User: The target is the Schlafen AlbA-2 domain-containing protein from Thiopseudomonas alkaliphila.

Target sequence: MRIIPYHESLTCEFKSDRWLLPLNTLIEAVICMANGSGGAIYLGVEDNGLISGLHPQHRDLQQLERLVCQYTLPHLVVKIEPLLQDSLVIAQIQIPISSVPIATIDGRYKRRQLQPNGEPECVKYRPTPAELQVDKTRVIGSI

Starting minibinder: SRAEIEKLIKEFLKQFLKDYYDFFYDDRDDYYDYGDYGDGSNYSYGRRLLYENRYSMIQMIKDFLAELLERLRAQ

Here is the predicted structure of the unmutated complex.
Amino acid sequence: MRIIPYHESLTCEFKSDRWLLPLNTLIEAVICMANGSGGAIYLGVEDNGLISGLHPQHRDLQQLERLVCQYTLPHLVVKIEPLLQDSLVIAQIQIPISSVPIATIDGRYKRRQLQPNGEPECVKYRPTPAELQVDKTRVIGSI
Amino acid sequence: SRAEIEKLIKEFLKQFLKDYYDFFYDDRDDYYDYGDYGDGSNYSYGRRLLYENRYSMIQMIKDFLAELLERLRAQ
Repeated sequence: MRIIPYHESLTCEFKSDRWLLPLNTLIEAVICMANGSGGAIYLGVEDNGLISGLHPQHRDLQQLERLVCQYTLPHLVVKIEPLLQDSLVIAQIQIPISSVPIATIDGRYKRRQLQPNGEPECVKYRPTPAELQVDKTRVIGSI
Repeated sequence: SRAEIEKLIKEFLKQFLKDYYDFFYDDRDDYYDYGDYGDGSNYSYGRRLLYENRYSMIQMIKDFLAELLERLRAQ
């Protein structure tokens, strides 16, 4: 029985861990979600939804949580839970929406958005100085 | 079989390019801000992420080669 989404969406991304997902790729995917609408990344799932499982070197999910915090600026706290699917262990990375733009520790920004065809994508962008100082929610005094 | 080996190699190359291509070839947006513009450079933080990405690439190749060798032994 499948307990995770069948398809990717604005708030759901699948990432293969078959050959050990690069840390940089993981951090980029995380900030992309945080700078968008928040959501979840399922590590150990192929693009087509096939369950392939976590790589053995990613079994320490608390260490992955610490690495995400270390390599994001400002530091981002995520929750990572193991899930059993098709007799394989995968990781659900639960990513809150961020009130300020989050960068990789080396200063790169990405955010998740919908393409004209409705498919989600992560795109590079540079926040304006105003965006860096303002919560993503509306400033109440703007009325 | 040979077809299975060929499929494995193609799948690996596709995943490798997906994970690493933009790292090598798509840096036309050079507006990176690595921190304070003064003398408080973020070189130690940026260097750490670069080192982690290099280690990840090596590990990905090692894992692929291990799987490839296993498949060859099964033939």

Reply: All structures and binding effects discussed here are computed, not measured.

User: What does Phe23Val/Asn53Ser/Asp63Glu do to the binder?

Reply: Computed binding stays about level, so the starting design remains the incumbent. Glu63 keeps aspartate's hydrogen bond to target His55 and also reaches target Trp19. Ser53 only grazes target Asn24, where asparagine packed, and position 23 remains marginal.

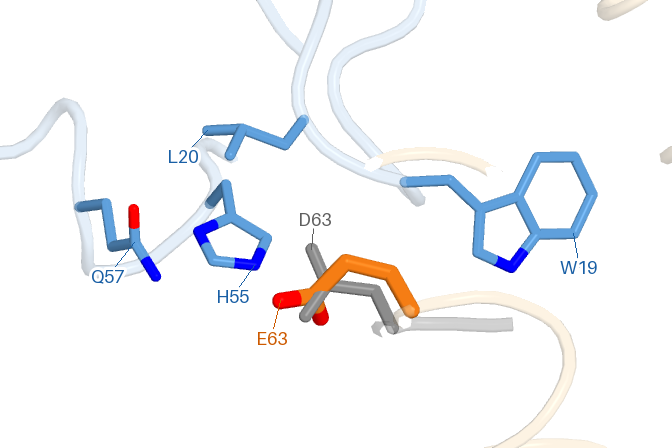
Asp63Glu near target Trp19 and His55, with the old side chain gray, the new one orange and target residues blue. Throughout, dashed lines are the polar contacts of just the one model drawn; the text follows the consensus of the predictions, so the two can differ.

User: And Tyr20Leu/Leu49Met/Met60Ile?

Reply: It is predicted to impair binding severely, with no reliable pose. In the incumbent, Tyr20 rests on target Pro22, Leu49 on target Asn24, Tyr71 and Ile105, and Met60 on target Trp19. The replacements are all hydrophobic, so shape may be the problem.

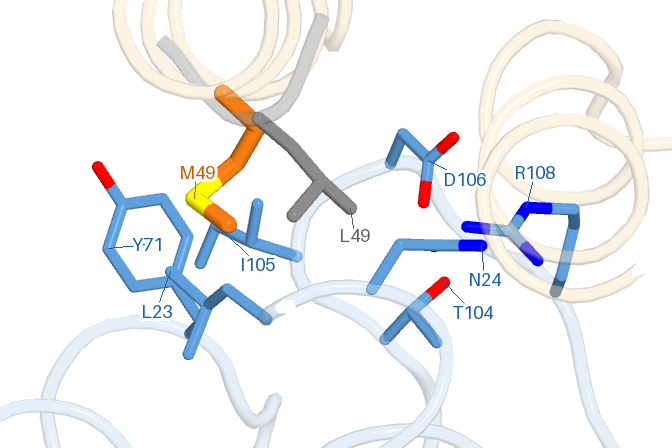
Leu49Met laid onto the incumbent's pose, near target Asn24, Tyr71 and Ile105.

User: What about Tyr32Asn/Glu52Tyr/Asn53Ser?

Reply: The prediction is essentially unchanged, and the incumbent stays. Tyr52 packs against target Leu23 and Tyr71 as glutamate did. Asn32 gives up faint contacts around target Asp106, and Ser53 again just brushes target Asn24.

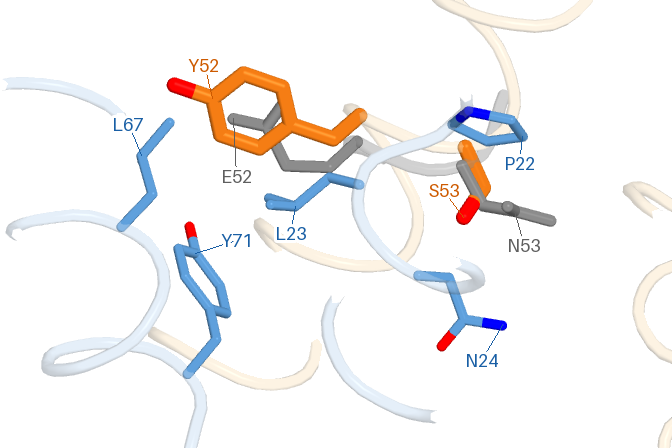
Glu52Tyr/Asn53Ser near target Leu23, Asn24 and Tyr71.

User: How does Lys18Ile/Phe64Ile fare?

Reply: It comes out far behind in the prediction and cannot be placed with confidence. Isoleucine cannot make Lys18's salt bridge to target Asp47, and it lacks the flat ring that Phe64 sets against target Trp19. Either loss could matter.

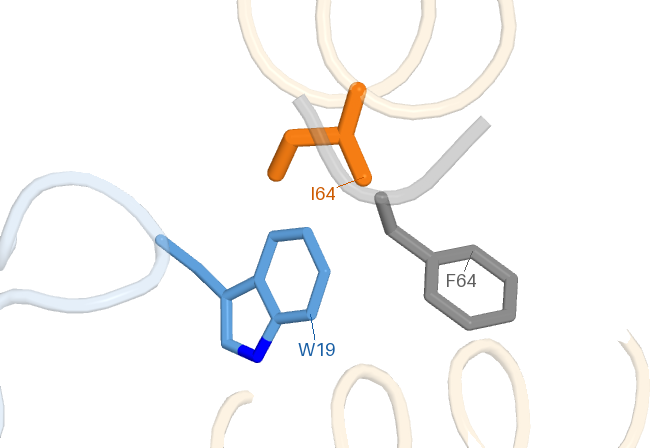
Phe64Ile beside target Trp19.

User: And Glu11Gln/Glu67Asn?

Reply: Computed binding drops sharply, leaving no dependable pose. Both glutamates form salt bridges with target Arg18, and Glu67 also hydrogen-bonds to target Trp19. Neutral amides probably leave that arginine uncompensated, especially with the binder's positive Arg71 nearby.

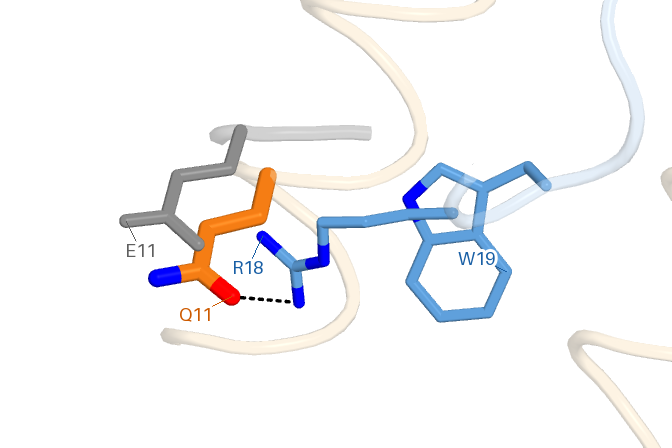
Glu11Gln near target Arg18 and Trp19.

User: What happens with Leu8Tyr/Leu49Tyr?

Reply: The pair is computed to be unfavorable, and its placement is uncertain. Leu8 lies against target Trp19, while Leu49 sits among target Asn24, Tyr71 and Ile105. Tyrosine's rigid ring may not fit one or both spaces.

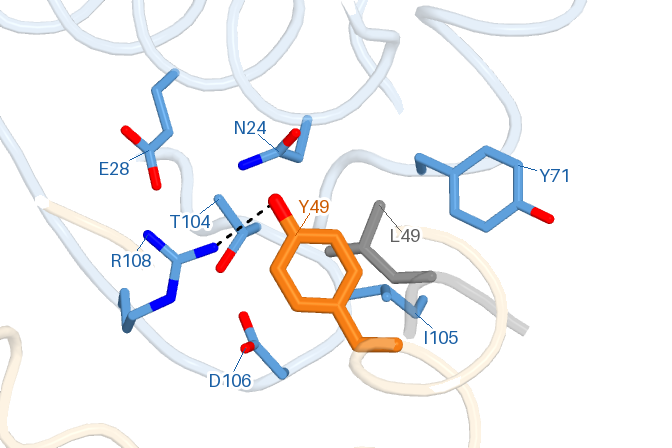
Leu49Tyr near target Asn24, Tyr71 and Ile105.

User: What about Phe12Ile/Arg48Asn?

Reply: This variant is predicted to impair binding greatly, and no convincing complex emerges. Phe12 loses the ring that packs on target Trp19, and the short asparagine may not reach target Tyr71 as Arg48 does.

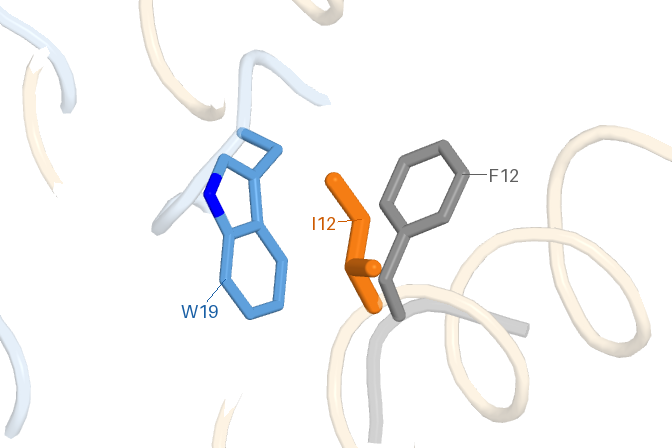
Phe12Ile beside target Trp19.

User: How about Asn53His/Gln59Val?

Reply: Computed binding goes up, making this the incumbent. His53 keeps asparagine's contact with target Asn24 and adds target Pro22, a good partner for a ring. Val59 replaces glutamine against target Leu20, offering a nonpolar match. Binder Leu49 also gains target Leu23, although packing on target Asp106 and His55 lapses. Either swap could be responsible.

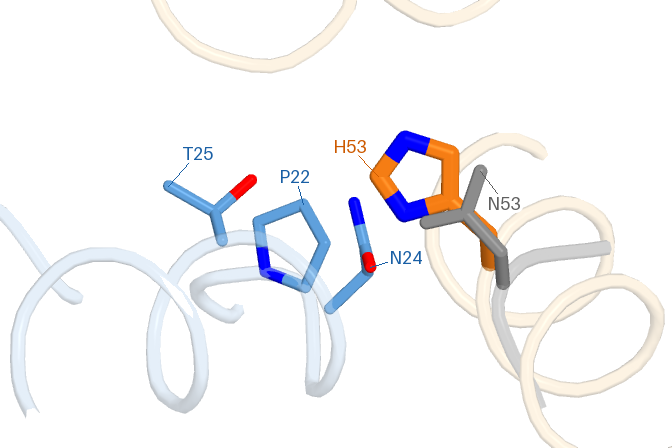
Asn53His near target Pro22 and Asn24.

User: What does Glu11Trp/Phe12Trp do?

Reply: It is computed to be highly unfavorable, with no trustworthy pose. Trp11 cannot keep the salt bridge to target Arg18, and neighboring indole rings may crowd target Trp19 where Phe12 fitted.

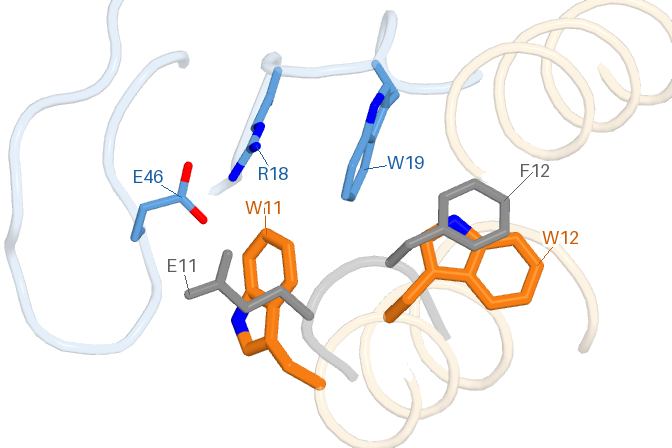
Glu11Trp/Phe12Trp near target Arg18, Trp19 and Glu46.

User: And Tyr32Gly/Ser56Trp?

Reply: The variant falls far behind in the prediction, without a settled binding mode. Ser56 lies against target Pro22, where tryptophan may be too bulky. Tyr32 only skims target Asp106, but glycine could weaken the first helix.

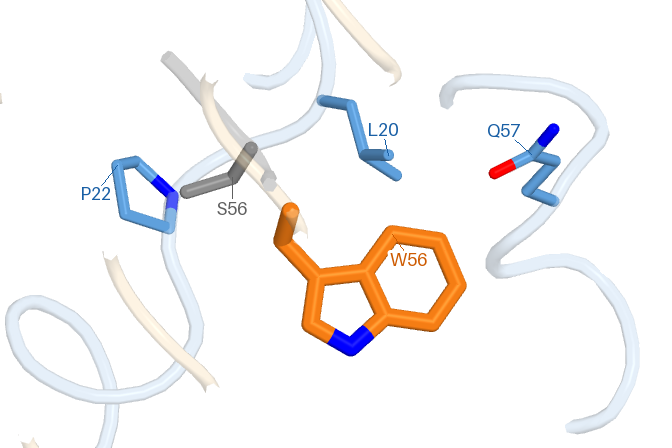
Ser56Trp near target Leu20, Pro22 and Gln57.

User: What about Asp27Leu/Asp30Asn/Ser56Asp?

Reply: These swaps are predicted to impair binding. Asp56 stays on target Pro22 and adds a hydrogen bond to the target's Leu23 backbone. However, the binder shifts: Tyr45 leaves target Ile105, and Leu49 leaves target Leu23 and Asn24. Positions 27 and 30 make no lasting contact before or after.

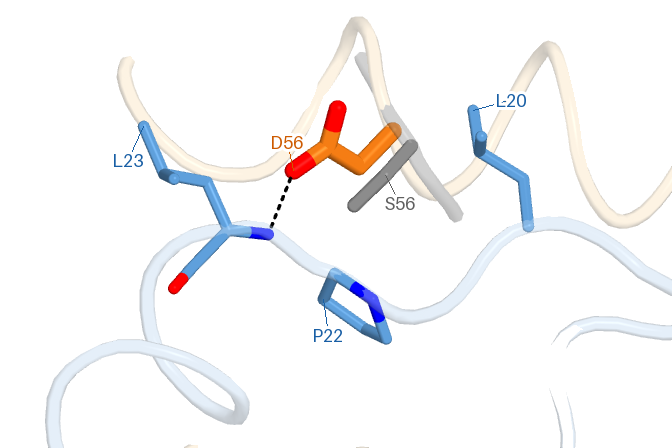
Ser56Asp near target Leu20, Pro22 and Leu23.

User: How does Asp27Leu/Ser41Glu/Met60Gln fare?

Reply: It comes out ahead in the prediction and becomes the incumbent. Gln60 packs on target Trp19 like methionine, and its amide adds a hydrogen bond to the target's Leu20 backbone. That is a plausible cause, though not isolated, since positions 27 and 41 stay out of steady contact. Binder Tyr34 and Asn42 pick up target Asp106 and Ile105, while binder Lys18, Asp19 and Tyr20 lose their links to target Asp47, Thr25 and Pro22.

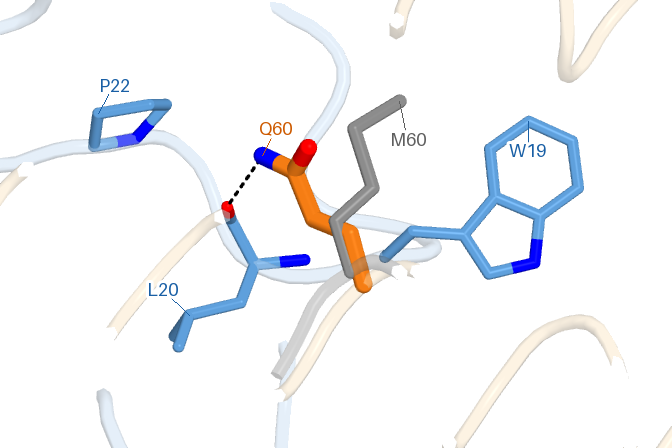
Met60Gln near target Trp19, Leu20 and Pro22.

User: And Phe12His/Tyr55Gln?

Reply: Computed binding falls steeply, and the pose is unreliable. Tyr55 has only a glancing contact with target Gln57, so suspicion falls on Phe12. Histidine is smaller and more polar, and may cover target Trp19 poorly.

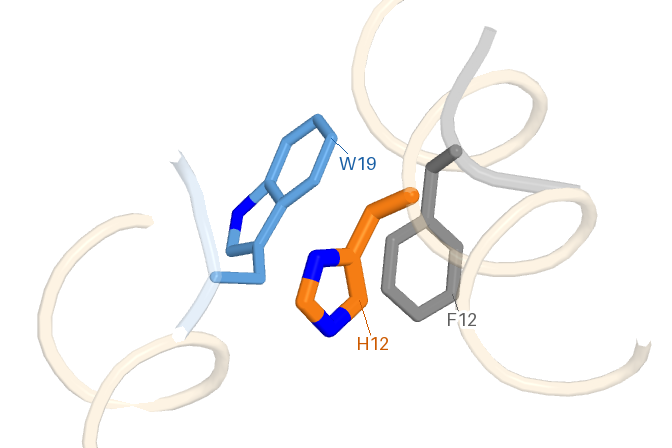
Phe12His beside target Trp19.

User: What happens with Lys18Pro/Glu67Ile?

Reply: The pair is predicted to impair binding heavily, with no credible pose. Lys18 has no stable target partner in this incumbent, but proline could kink its helix. Ile67 cannot accept the hydrogen bond that glutamate takes from target Trp19.

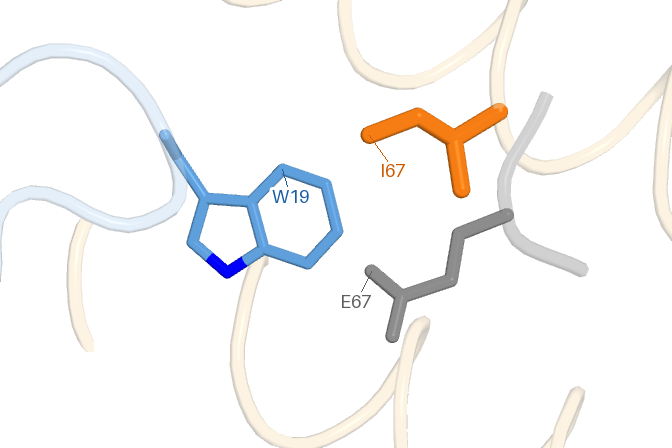
Glu67Ile beside target Trp19.

User: What about Tyr45Phe/Val59Met?

Reply: It is computed to be strongly unfavorable. Tyr45 packs on target Tyr71 and Ile105, which phenylalanine scarcely meets. Met59 abandons valine's contact with target Leu20 and only grazes target Gln57. Loosened packing at both ends of this stretch of the second helix may explain the result.

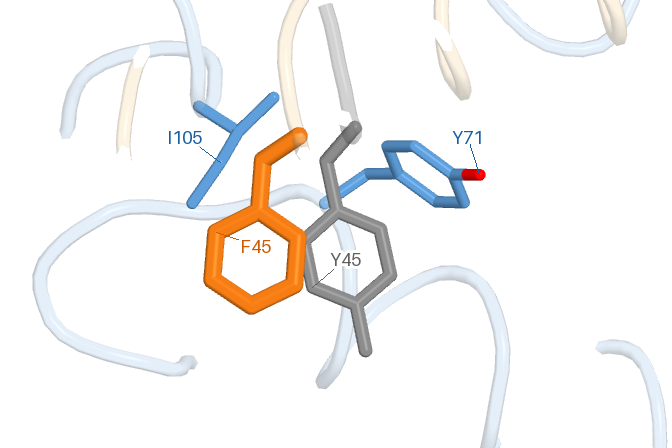
Tyr45Phe near target Tyr71 and Ile105.

User: And Tyr32Leu/Ser56Asp?

Reply: This lands far behind in the prediction. Position 32 has no steady contact either way, while Asp56 again sits on target Pro22 and bonds to the target's Leu23 backbone. The first helix regains its links to target Asp47, Thr25 and Pro22, but the second loses packing on target Ile105, Tyr71 and Leu23. Both Asp56 variants sacrifice such packing, suggesting that the new bond is a poor trade.

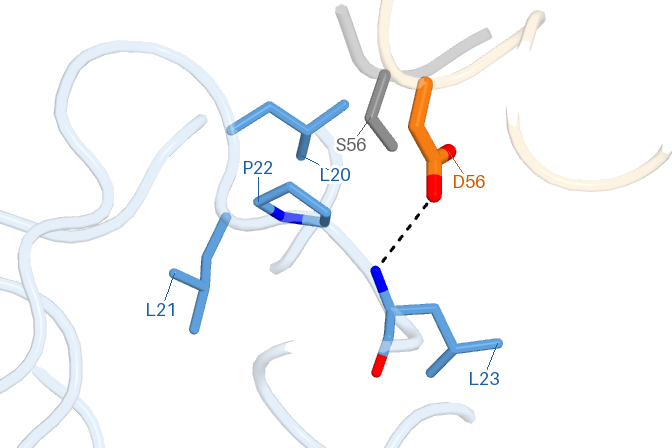
Ser56Asp near target Leu20, Leu21, Pro22 and Leu23.

User: How about Phe12Leu/Phe64Val?

Reply: Computed binding goes down greatly, and the binder has no clear placement. Both phenylalanines pack on target Trp19, and smaller aliphatic groups probably cannot replace their broad faces.

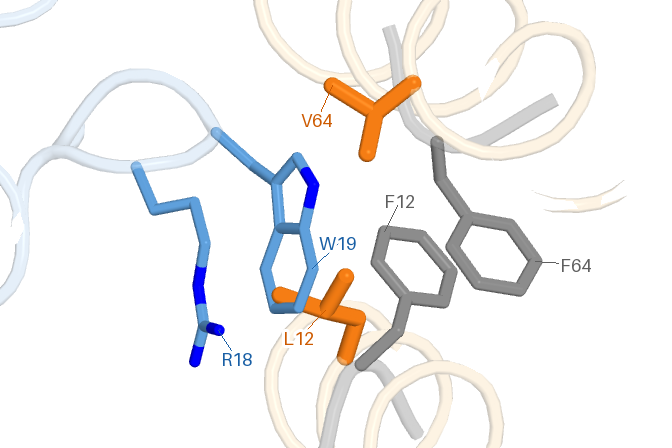
Phe12Leu/Phe64Val laid onto the incumbent's pose, near target Arg18 and Trp19.

User: What does Lys18Asn/Leu49Glu do?

Reply: The prediction puts it far behind. Position 18 stays out of contact. Glu49 forfeits leucine's packing on target Leu23, Asn24 and Tyr71 and brings negative charge close to target Asp106, a likely repulsion. The binder shifts, and neighboring contacts with target Asp106, Ile105 and Tyr71 disappear.

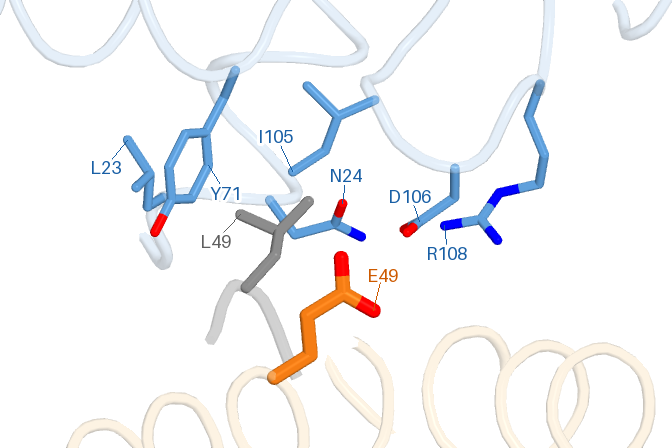
Leu49Glu near target Leu23, Asn24, Tyr71 and Asp106.

User: And Tyr45Leu/Arg48Glu?

Reply: The pair is predicted to improve binding and takes over as the incumbent. Leu45 keeps tyrosine's contacts with target Tyr71 and Ile105 and adds target Gln70, so an aromatic ring seems unnecessary. Glu48 hydrogen-bonds to target Tyr71, where arginine only packed. Binder Glu52 gains packing and a hydrogen bond to the backbone at target Leu23, and binder Tyr55 bonds to target Gln57. The swaps' contributions cannot be separated.

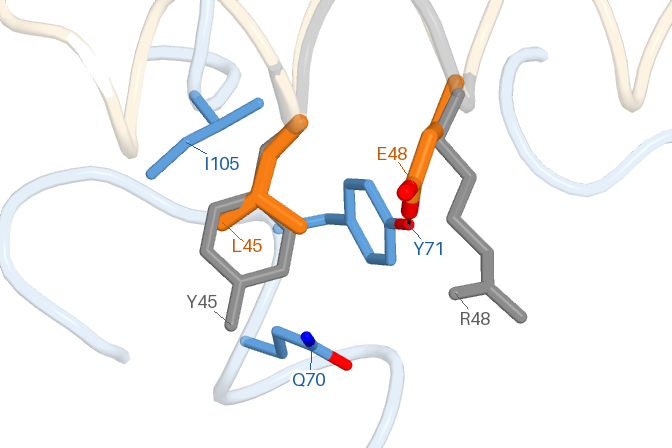
Tyr45Leu/Arg48Glu near target Gln70, Tyr71 and Ile105.

User: Which design is best overall?

Reply: This incumbent, carrying Asp27Leu/Ser41Glu/Tyr45Leu/Arg48Glu/Asn53His/Gln59Val/Met60Gln. It comes out far ahead of the start in the prediction, with a confidently modelled interface.

Its sequence: SRAEIEKLIKEFLKQFLKDYYDFFYDLRDDYYDYGDYGDGENYSLGRELLYEHRYSMIVQIKDFLAELLERLRAQ

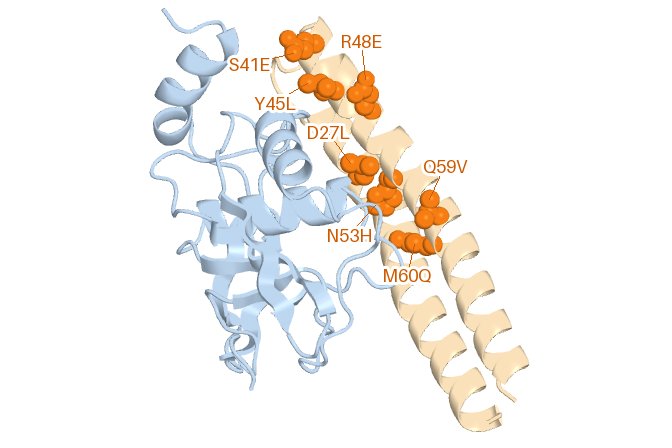
The final complex, with the target pale blue, the binder pale orange and side chains that differ from the start as orange spheres.

User: What does this target want from a binder?

Reply: The predictions favor surrounding target Trp19 with binder Leu8, Phe12, Gln15, Gln60 and Phe64, while Glu11 and Glu67 pair with target Arg18. Every variant that replaces either phenylalanine or either glutamate falls far behind, although each carries more than one swap.

Along the second helix, they favor compact hydrophobic side chains: Leu45 and Leu49 around target Tyr71, and Val59 on target Leu20. Target Pro22 appears to suit a ring at binder position 53 and a small serine at 56. Hydrogen bonds look useful when packing survives, as with binder Glu48 to target Tyr71, Gln60 to the target's Leu20 backbone and Asp63 to target His55. In the final model, binder Leu27 also meets target Asn24, and binder Asp30 forms a salt bridge with target Lys124.

The predictions argue against removing the acids near target Arg18, resizing the rings around target Trp19, putting charge or extra bulk at binder position 49 or 56, and placing proline or glycine within the first helix.